Side-chain substitutions in a minibinder against a Nostocales acetyltransferase

A tryptophan sits on a strand of the ribosomal protein N-acetylase from Nostocales, in a site that mixes aromatic rings with acidic side chains. This acetyltransferase is the target of a 64-residue, three-helix minibinder. Every structure and binding verdict here comes from computation rather than experiment.

Target sequence: MATDAIILRLEKIAENHAQRLYLYISNPGIYEYLEEQIPTILELEQQFKFAALEKSPDNETMVWLKWVAVTPQNQYIGLVEIGIFDDQYAEIGFMTFVGFQKRGYAPVYCSLAINEAKQRFQLSTLHASVNEHNLASRKVVEKLGFNLVKVNHNAELIQGKPSDELIYRLTF

Starting binder: SAIKRRILRYARRAVRTTDGEFRRHSLAKLFKLVFLEMVRLGFPPEEIPAGWKDRVNEYLDLFR

Predicted complex (target, then binder):
């Protein structure tokens, strides 16, 4: 854990982040191991407008926390989100923007997001879904103390090819 | 169409599994995708009815 060399802060996602981040988020390079489609700017604005509310609109149980990670030089370097489905299931997702990958940022900003979520909510577990070929993300979640708990064979279709989905869990 | 395939995949997994944690994982993915699709289609968040997750669960239970 390279905690002493890297300083980041989290900025809560708001609607106006969509325009500022679109060039990074629309870069195909961050979707190499994802089934998600690149959003249009209008779709991203809607997603961030909703994310700023944090609560699912059913006004009941689901919380979506979303941040952009920021350097002391005010560079936006990645996104992290934590979805809280109920008191026993939550999931973290993250993506580091192409120009900032492989610099040790993700463990740091994921730790910040996890700590903030733990201060605001009572989380018993946190899960991460990682494609088997996404070695960088696997190293990140393993460094954060997640353990592999399930392998879903051929559960994802990445660039037209079946591949395994790895489910990791962190228990608090 | 790709979003529909993902929705169906998680729905099928939720129906087929007897493992409670894996069902929760599958449902969490399903609910996120359905919710994002409603936002993409321009559905106002305030118009989504309370209890929609319970209705999805009830529907899936009919196929177990």
């Amino acid at each position: 854990m390279a905690t002493d060399a890297i300083i980041l802060r989290l900025e809560k996602i708001a609607e106006n982040h969509a325009q500022r981040l679109y060039l990074y988020i629309s870069n195909p390079g961050i979707y190499e191991y994802l089934e998600e489609q690149i959003p249009t700017i209008l779709e991203l604005e809607q997603q961030f407008k909703f994310a700023a509310l944090e609560k699912s609109p059913d006004n009941e149980t689901m919380v979506w926390l979303k941040w952009v990670a920021v350097t002391p030089q005010n560079q936006y370097i990645g996104l992290v989100e934590i979805g809280i489905f109920d008191d026993q299931y939550a999931e973290i997702g993250f993506m580091t923007f192409v120009g900032f990958q492989k610099r040790g940022y993700a463990p740091v900003y994921c730790s910040l997001a996890i700590n903030e979520a733990k201060q605001r909510f009572q989380l018993s577990t946190l899960h991460a879904s990682v494609n088997e070929h996404n070695l960088a993300s696997r190293k990140v979640v393993e460094k954060l103390g997640f353990n592999l708990v399930k392998v879903n064979h051929n559960a994802e279709l990445i660039q037209g090819k079946p591949s395994d989905e790895l489910i990791y869990r962190l228990t608090f | 169409s790709a979003i529909k395939r993902r929705i169906l995949r998680y729905a099928r997994r939720a129906v087929r599994t007897t493992d409670g944690e894996f069902r929760r994982h599958s449902l969490a993915k399903l609910f996120k995708l359905v919710f994002l699709e409603m936002v993409r289609l321009g559905f106002p968040p305030e118009e989504i009815p309370a209890g929609w997750k319970d209705r999805v669960n009830e529907y899936l239970d009919l196929f177990r």

The binder's second helix makes most of the contacts, with K32 and F35 resting on that tryptophan, target W64. Arginines on the first helix pair with target E35 and E165, while the third helix meets target F50 and D58. Each mutant is built on the best binder so far, called the reference, and compared with it.

The first mutant changes A to V at position 28 and K to R at position 53. A28, in the second helix, lies against target F85 and Y89; K53, in the third, only grazes the target. The predicted binding outlook is strongly positive, and this becomes the reference. V28 adds target M62, while R53 forms salt bridges with target D58 and E60 and a hydrogen bond to T61. Fuller packing, charge pairing or both may be responsible.

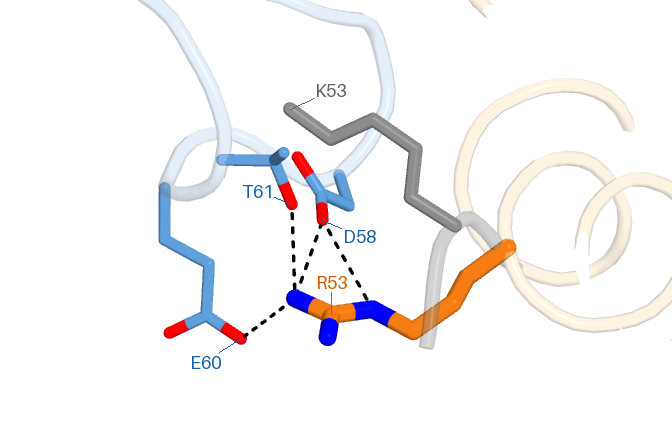
K to R at position 53, with the old side chain gray, the new one orange, and target D58, E60 and T61 blue. Throughout, dashed lines are the polar contacts of just the one model drawn; the description keeps to bonds found in a majority of the models.

Next come D to R at position 19, E to A at 21 and L to V at 36. Loop residue D19 brushes target K150, E21 bonds to target H127 and R169, and L36 touches target Q47. The computed call is that binding is sharply down. Neither R19 nor A21 holds a contact, and V36 scarcely reaches its partner. Losing the acid that pairs with target R169 is a plausible cause.

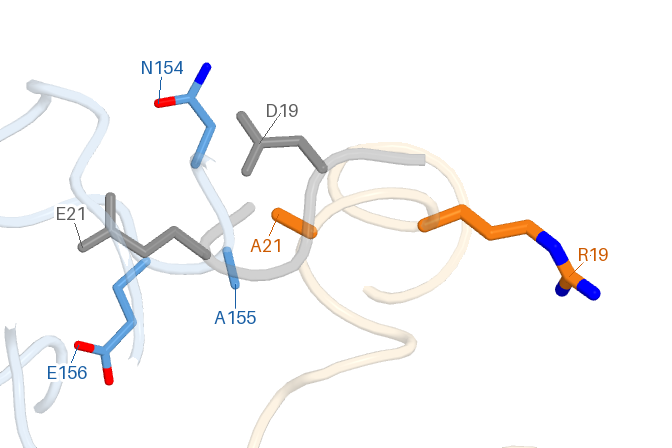
E to A at position 21 and D to R at 19, with target N154, A155 and E156.

Another mutant changes R to Y at position 24 and L to H at 36. R24 lies on target F85 and Y89 and pairs with D86; L36 meets target Q47. In silico, affinity is on par with the reference. Both replacements keep the packing, suggesting that the salt bridge is dispensable.

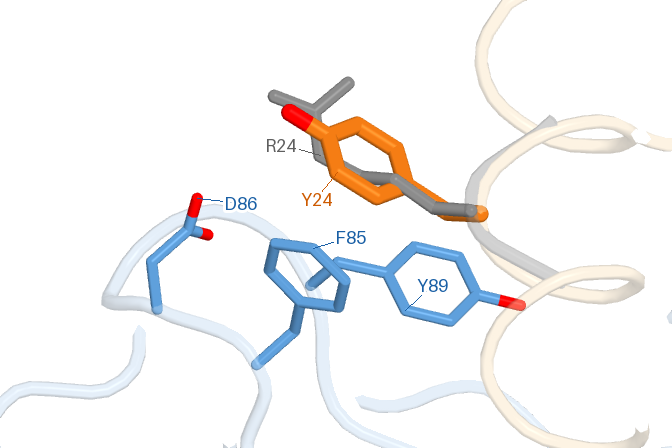
R to Y at position 24, with target F85, D86 and Y89.

R to Y at position 6 accompanies V to N at 39. R6 pairs with target E35, and V39 touches target E43 and Q46. The predicted outlook is neutral. Y6 rests on target E35 and E156 and bonds to the L157 backbone, while N39 hydrogen-bonds to the valine's partners. These gains may simply offset lost charge pairing.

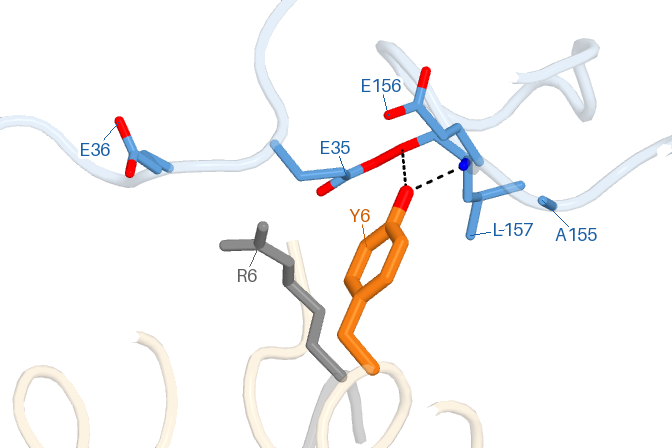
R to Y at position 6, with target E35, E156 and L157.

Now take R to K at position 13 and E to D at 21. R13 engages target A155 and E165, and E21 engages target Y89, H127 and R169. The modelled call is flat binding. K13 makes little contact, and the shorter D21 loses target H127 but still pairs with R169. Preserving the charges may be enough.

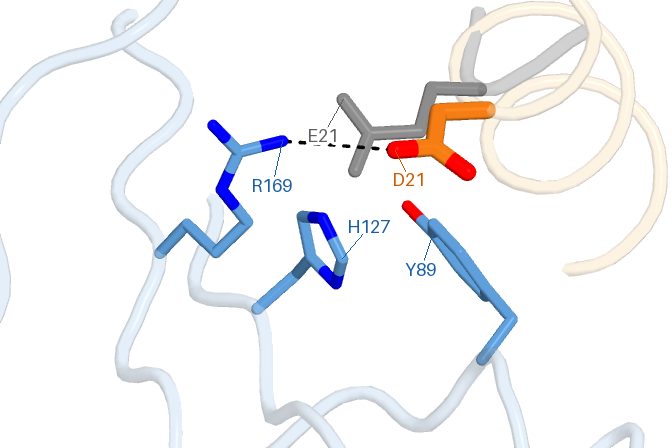
E to D at position 21, with target Y89, H127 and R169.

Three substitutions share the second helix: E to S at position 21, L to F at 27 and K to N at 32. E21 pairs with target R169, L27 touches target F85, and K32 lies on target W64 while pairing with E81. Computed affinity falls far below the reference. The mutant cannot be placed reliably on the target, so its contacts are unknown. Removing both charges may be the cause, though the larger ring could contribute.

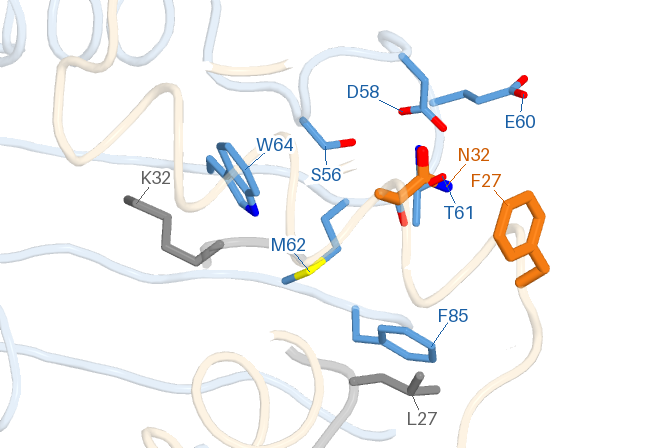
K to N at position 32 and L to F at 27, overlaid on the reference pose near target M62, W64 and F85.

Y to N at position 10 comes with I to E at 48. Y10, in the first helix, skims target E35 and E165; I48, in the third, sits against target F50 and P57. The predicted outlook is strongly negative. Neither new residue finds a stable partner. A carboxylate probably suits that nonpolar patch poorly, although the lost tyrosine may also matter.

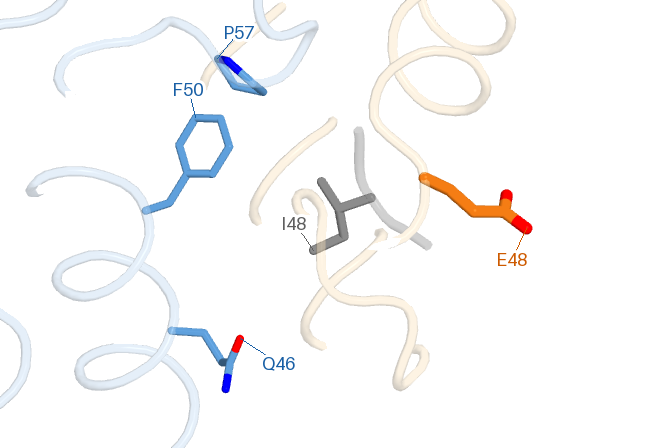
I to E at position 48, with target Q46, F50 and P57.

The next mutant changes R to W at position 24 and V to M at 28, both of which contact target F85 and Y89. The computed call is unchanged binding. W24 keeps both rings, and M28 meets target M62, G83 and Y89. The surface seems to accommodate the extra bulk, though binder L27 and F31 lose target F85.

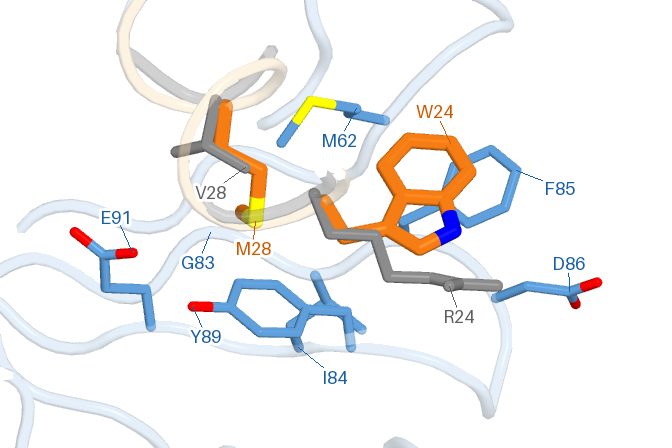
V to M at position 28 and R to W at 24, with target M62, G83, F85 and Y89.

V to I at position 28 joins R to S at 40 and R to K at 53. V28 touches target M62, F85 and Y89, R40 bonds to target Q37 and E43, and R53 to target D58, E60 and T61. In silico, affinity declines steeply. I28 loses target M62, and the polar bonds of both arginines disappear. A poor isoleucine fit, those lost bonds or both could explain the fall.

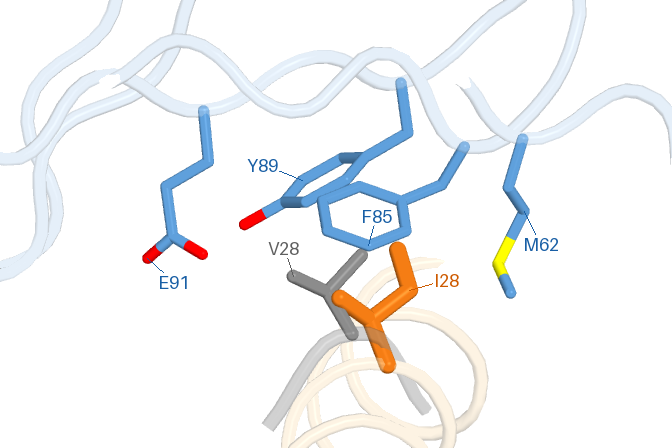
V to I at position 28, with target M62, F85, Y89 and E91.

Consider F to L at position 22, P to D at 45 and P to V at 49. F22 rests on target K150 and N152; both third-helix prolines touch target F50, and P45 also meets target Q46. The predicted outlook is positive, and all three substitutions enter the reference. D45 bonds to target Q46 and pairs with K49, V49 keeps target F50, and L22 keeps target K150. The new polar bonds may help, or replacing the prolines may let the helix settle better.

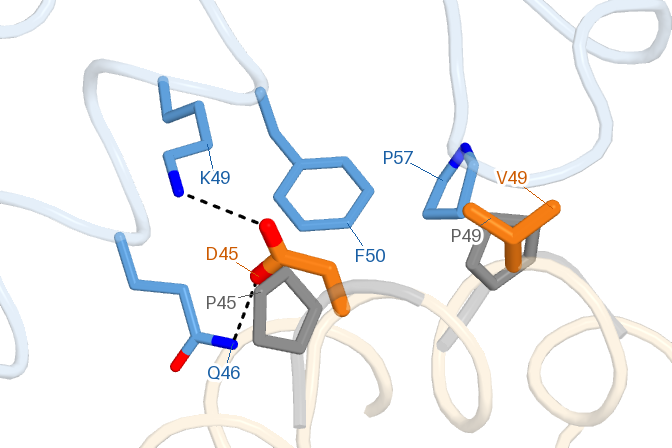
P to D at position 45 and P to V at 49, with target Q46, K49, F50 and P57.

A to M at position 2 is paired with D to V at 45. A2 hardly reaches target Q37, whereas D45 bonds to target Q46 and K49. The modelled call is flat binding. M2 lies along target E35, E36 and Q37, and V45 against target K49 and F50. The aspartate seems unnecessary, unless methionine compensates for it.

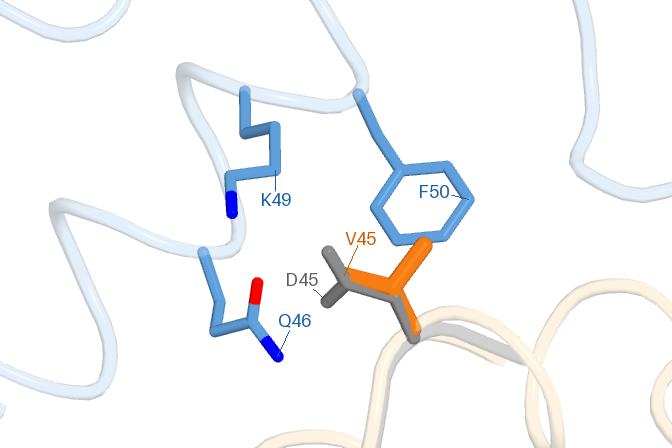
D to V at position 45, with target Q46, K49 and F50.

Another combination is R to K at position 24, I to V at 48 and R to H at 53. R24 pairs with target D86, I48 touches target F50 and P57, and R53 in this reference bonds only to target T61. Computed affinity roughly matches the reference. K24 and V48 preserve their contacts, probably through similar chemistry, while H53 gives up the hydrogen bond at little apparent cost.

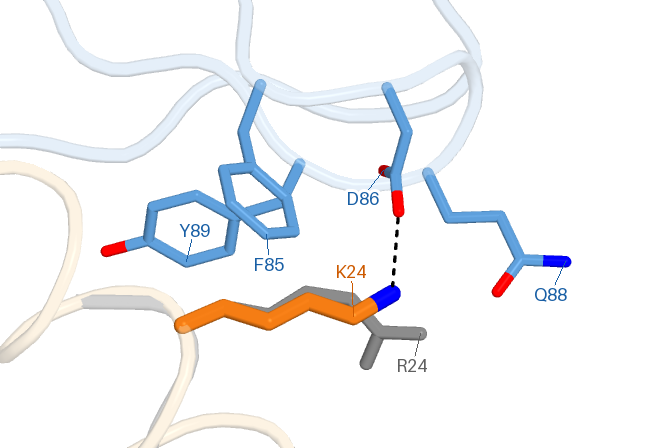
R to K at position 24, with target F85, D86, Q88 and Y89.

Y to W at position 10 accompanies I to L at 48. Y10 now hydrogen-bonds to target E165, and I48 covers target F50 and P57. The predicted outlook is neutral. W10 leans on target A155 and E165, and L48 occupies the same patch as before. Keeping an aromatic and an aliphatic residue, respectively, appears sufficient.

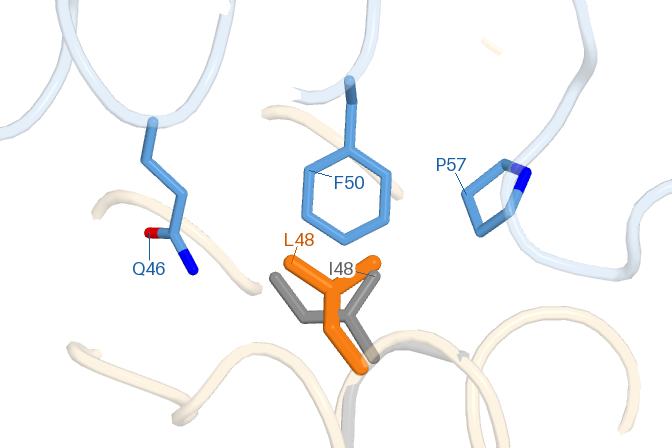
I to L at position 48, with target Q46, F50 and P57.

Next are L to R at position 8, V to A at 28 and R to A at 40. L8 has no lasting contact, V28 touches target M62, F85, Y89 and E91, and R40 bonds to target Q37, I38 and E43. The computed call is level binding. R8 stays free, A28 keeps only target M62, and A40 nearly loses contact. The contacts do not explain this tolerance, which cautions against crediting V28 alone for the first gain.

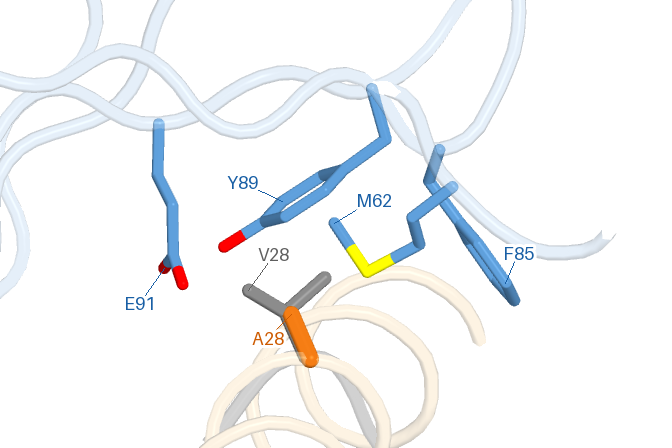
V to A at position 28, with target M62, F85, Y89 and E91.

L to E at position 22 comes with F to L at 43 and W to F at 52. L22 touches target K150, the loop backbone at F43 bonds to target Q46, and W52 spans target S56, P57, D58, T61 and W64. In silico, affinity is about the same. E22 pairs with target K150 in place of binder D19, L43 retains the backbone bond, and F52 loses only target T61. The smaller ring apparently covers enough surface.

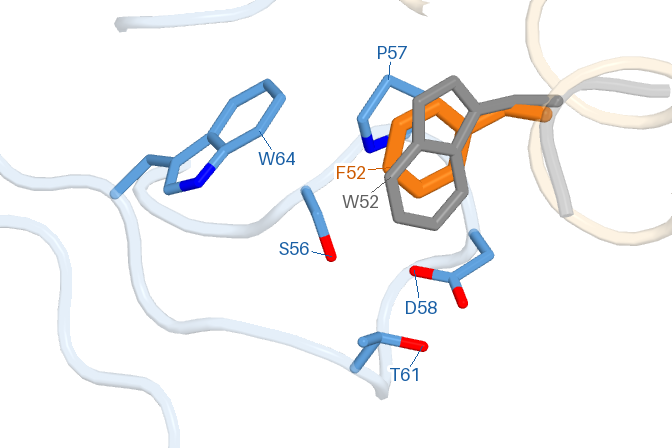
W to F at position 52, with target S56, P57, D58, T61 and W64.

L to Q at position 22 joins V to I at 28. L22 lies on target K150, and V28 on target M62, F85, Y89 and E91. The predicted outlook is strongly negative. The binder shifts, Q22 bonds to target N152, and I28 loses target M62 and E91. Both I28 mutants fare badly, perhaps because isoleucine is larger than valine yet less flexible than methionine, though neither isolates it.

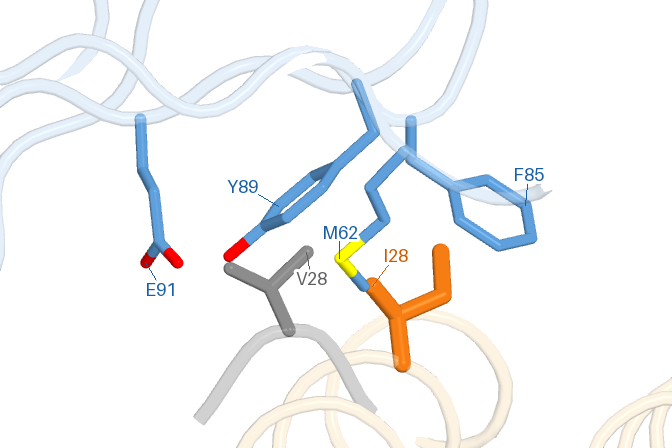
V to I at position 28, shown among target M62, F85, Y89 and E91.

R to N at position 13 is combined with R to H at 40. These arginines form salt bridges with target E165 and E43, respectively. The modelled call is that binding is far down. N13 only brushes target A155, H40 bonds to target Q47, and the binder moves, separating its E21 from target H127. Since K13 and A40 are tolerated in other mutants, losing the charge at 13 is a reasonable suspect, although histidine may also disturb the fit.

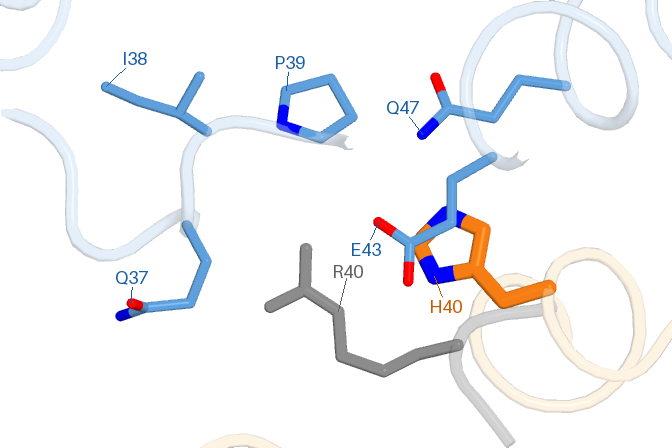
R to H at position 40, with target Q37, I38, E43 and Q47.

The best design overall carries L22, V28, D45, V49 and R53. It has a confidently modelled interface and is predicted to bind far better than the start.

Final binder: SAIKRRILRYARRAVRTTDGELRRHSLVKLFKLVFLEMVRLGFPDEEIVAGWRDRVNEYLDLFR

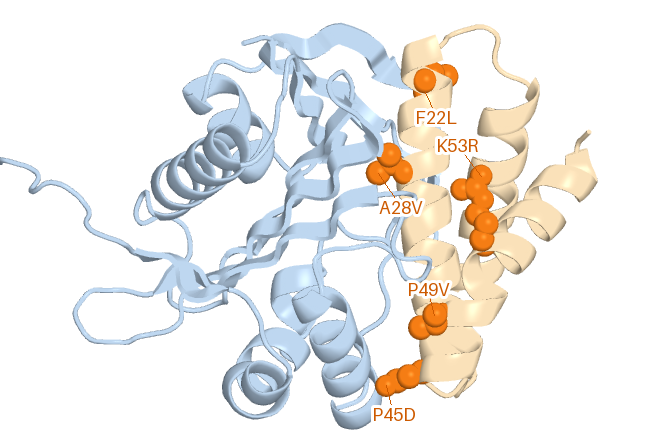
The whole final complex, with the target pale blue, the binder pale orange and side chains that differ from the start as orange spheres.

The predictions favor a central binder helix that combines nonpolar packing with matched charges. It carries an acid at 21 for target R169, a long or aromatic side chain at 24 over target F85 and Y89, and valine at 28 against target M62, with alanine or methionine tolerated. Binder K32 meets target W64 and E81. Binder H25, K29, F31 and F35 also line the interface, but are never varied.

On the flanking helices, the predictions favor an aromatic residue at 10, a positive charge at 13, an aliphatic residue at 48 for target F50 and P57, and a ring at 52. They also lean toward replacing the prolines at 45 and 49, and toward arginine or histidine at 53. The changes to avoid, each inferred from combined substitutions, are removing the charge at 13, 21 or 32, placing isoleucine at 28, and putting an acid at 48.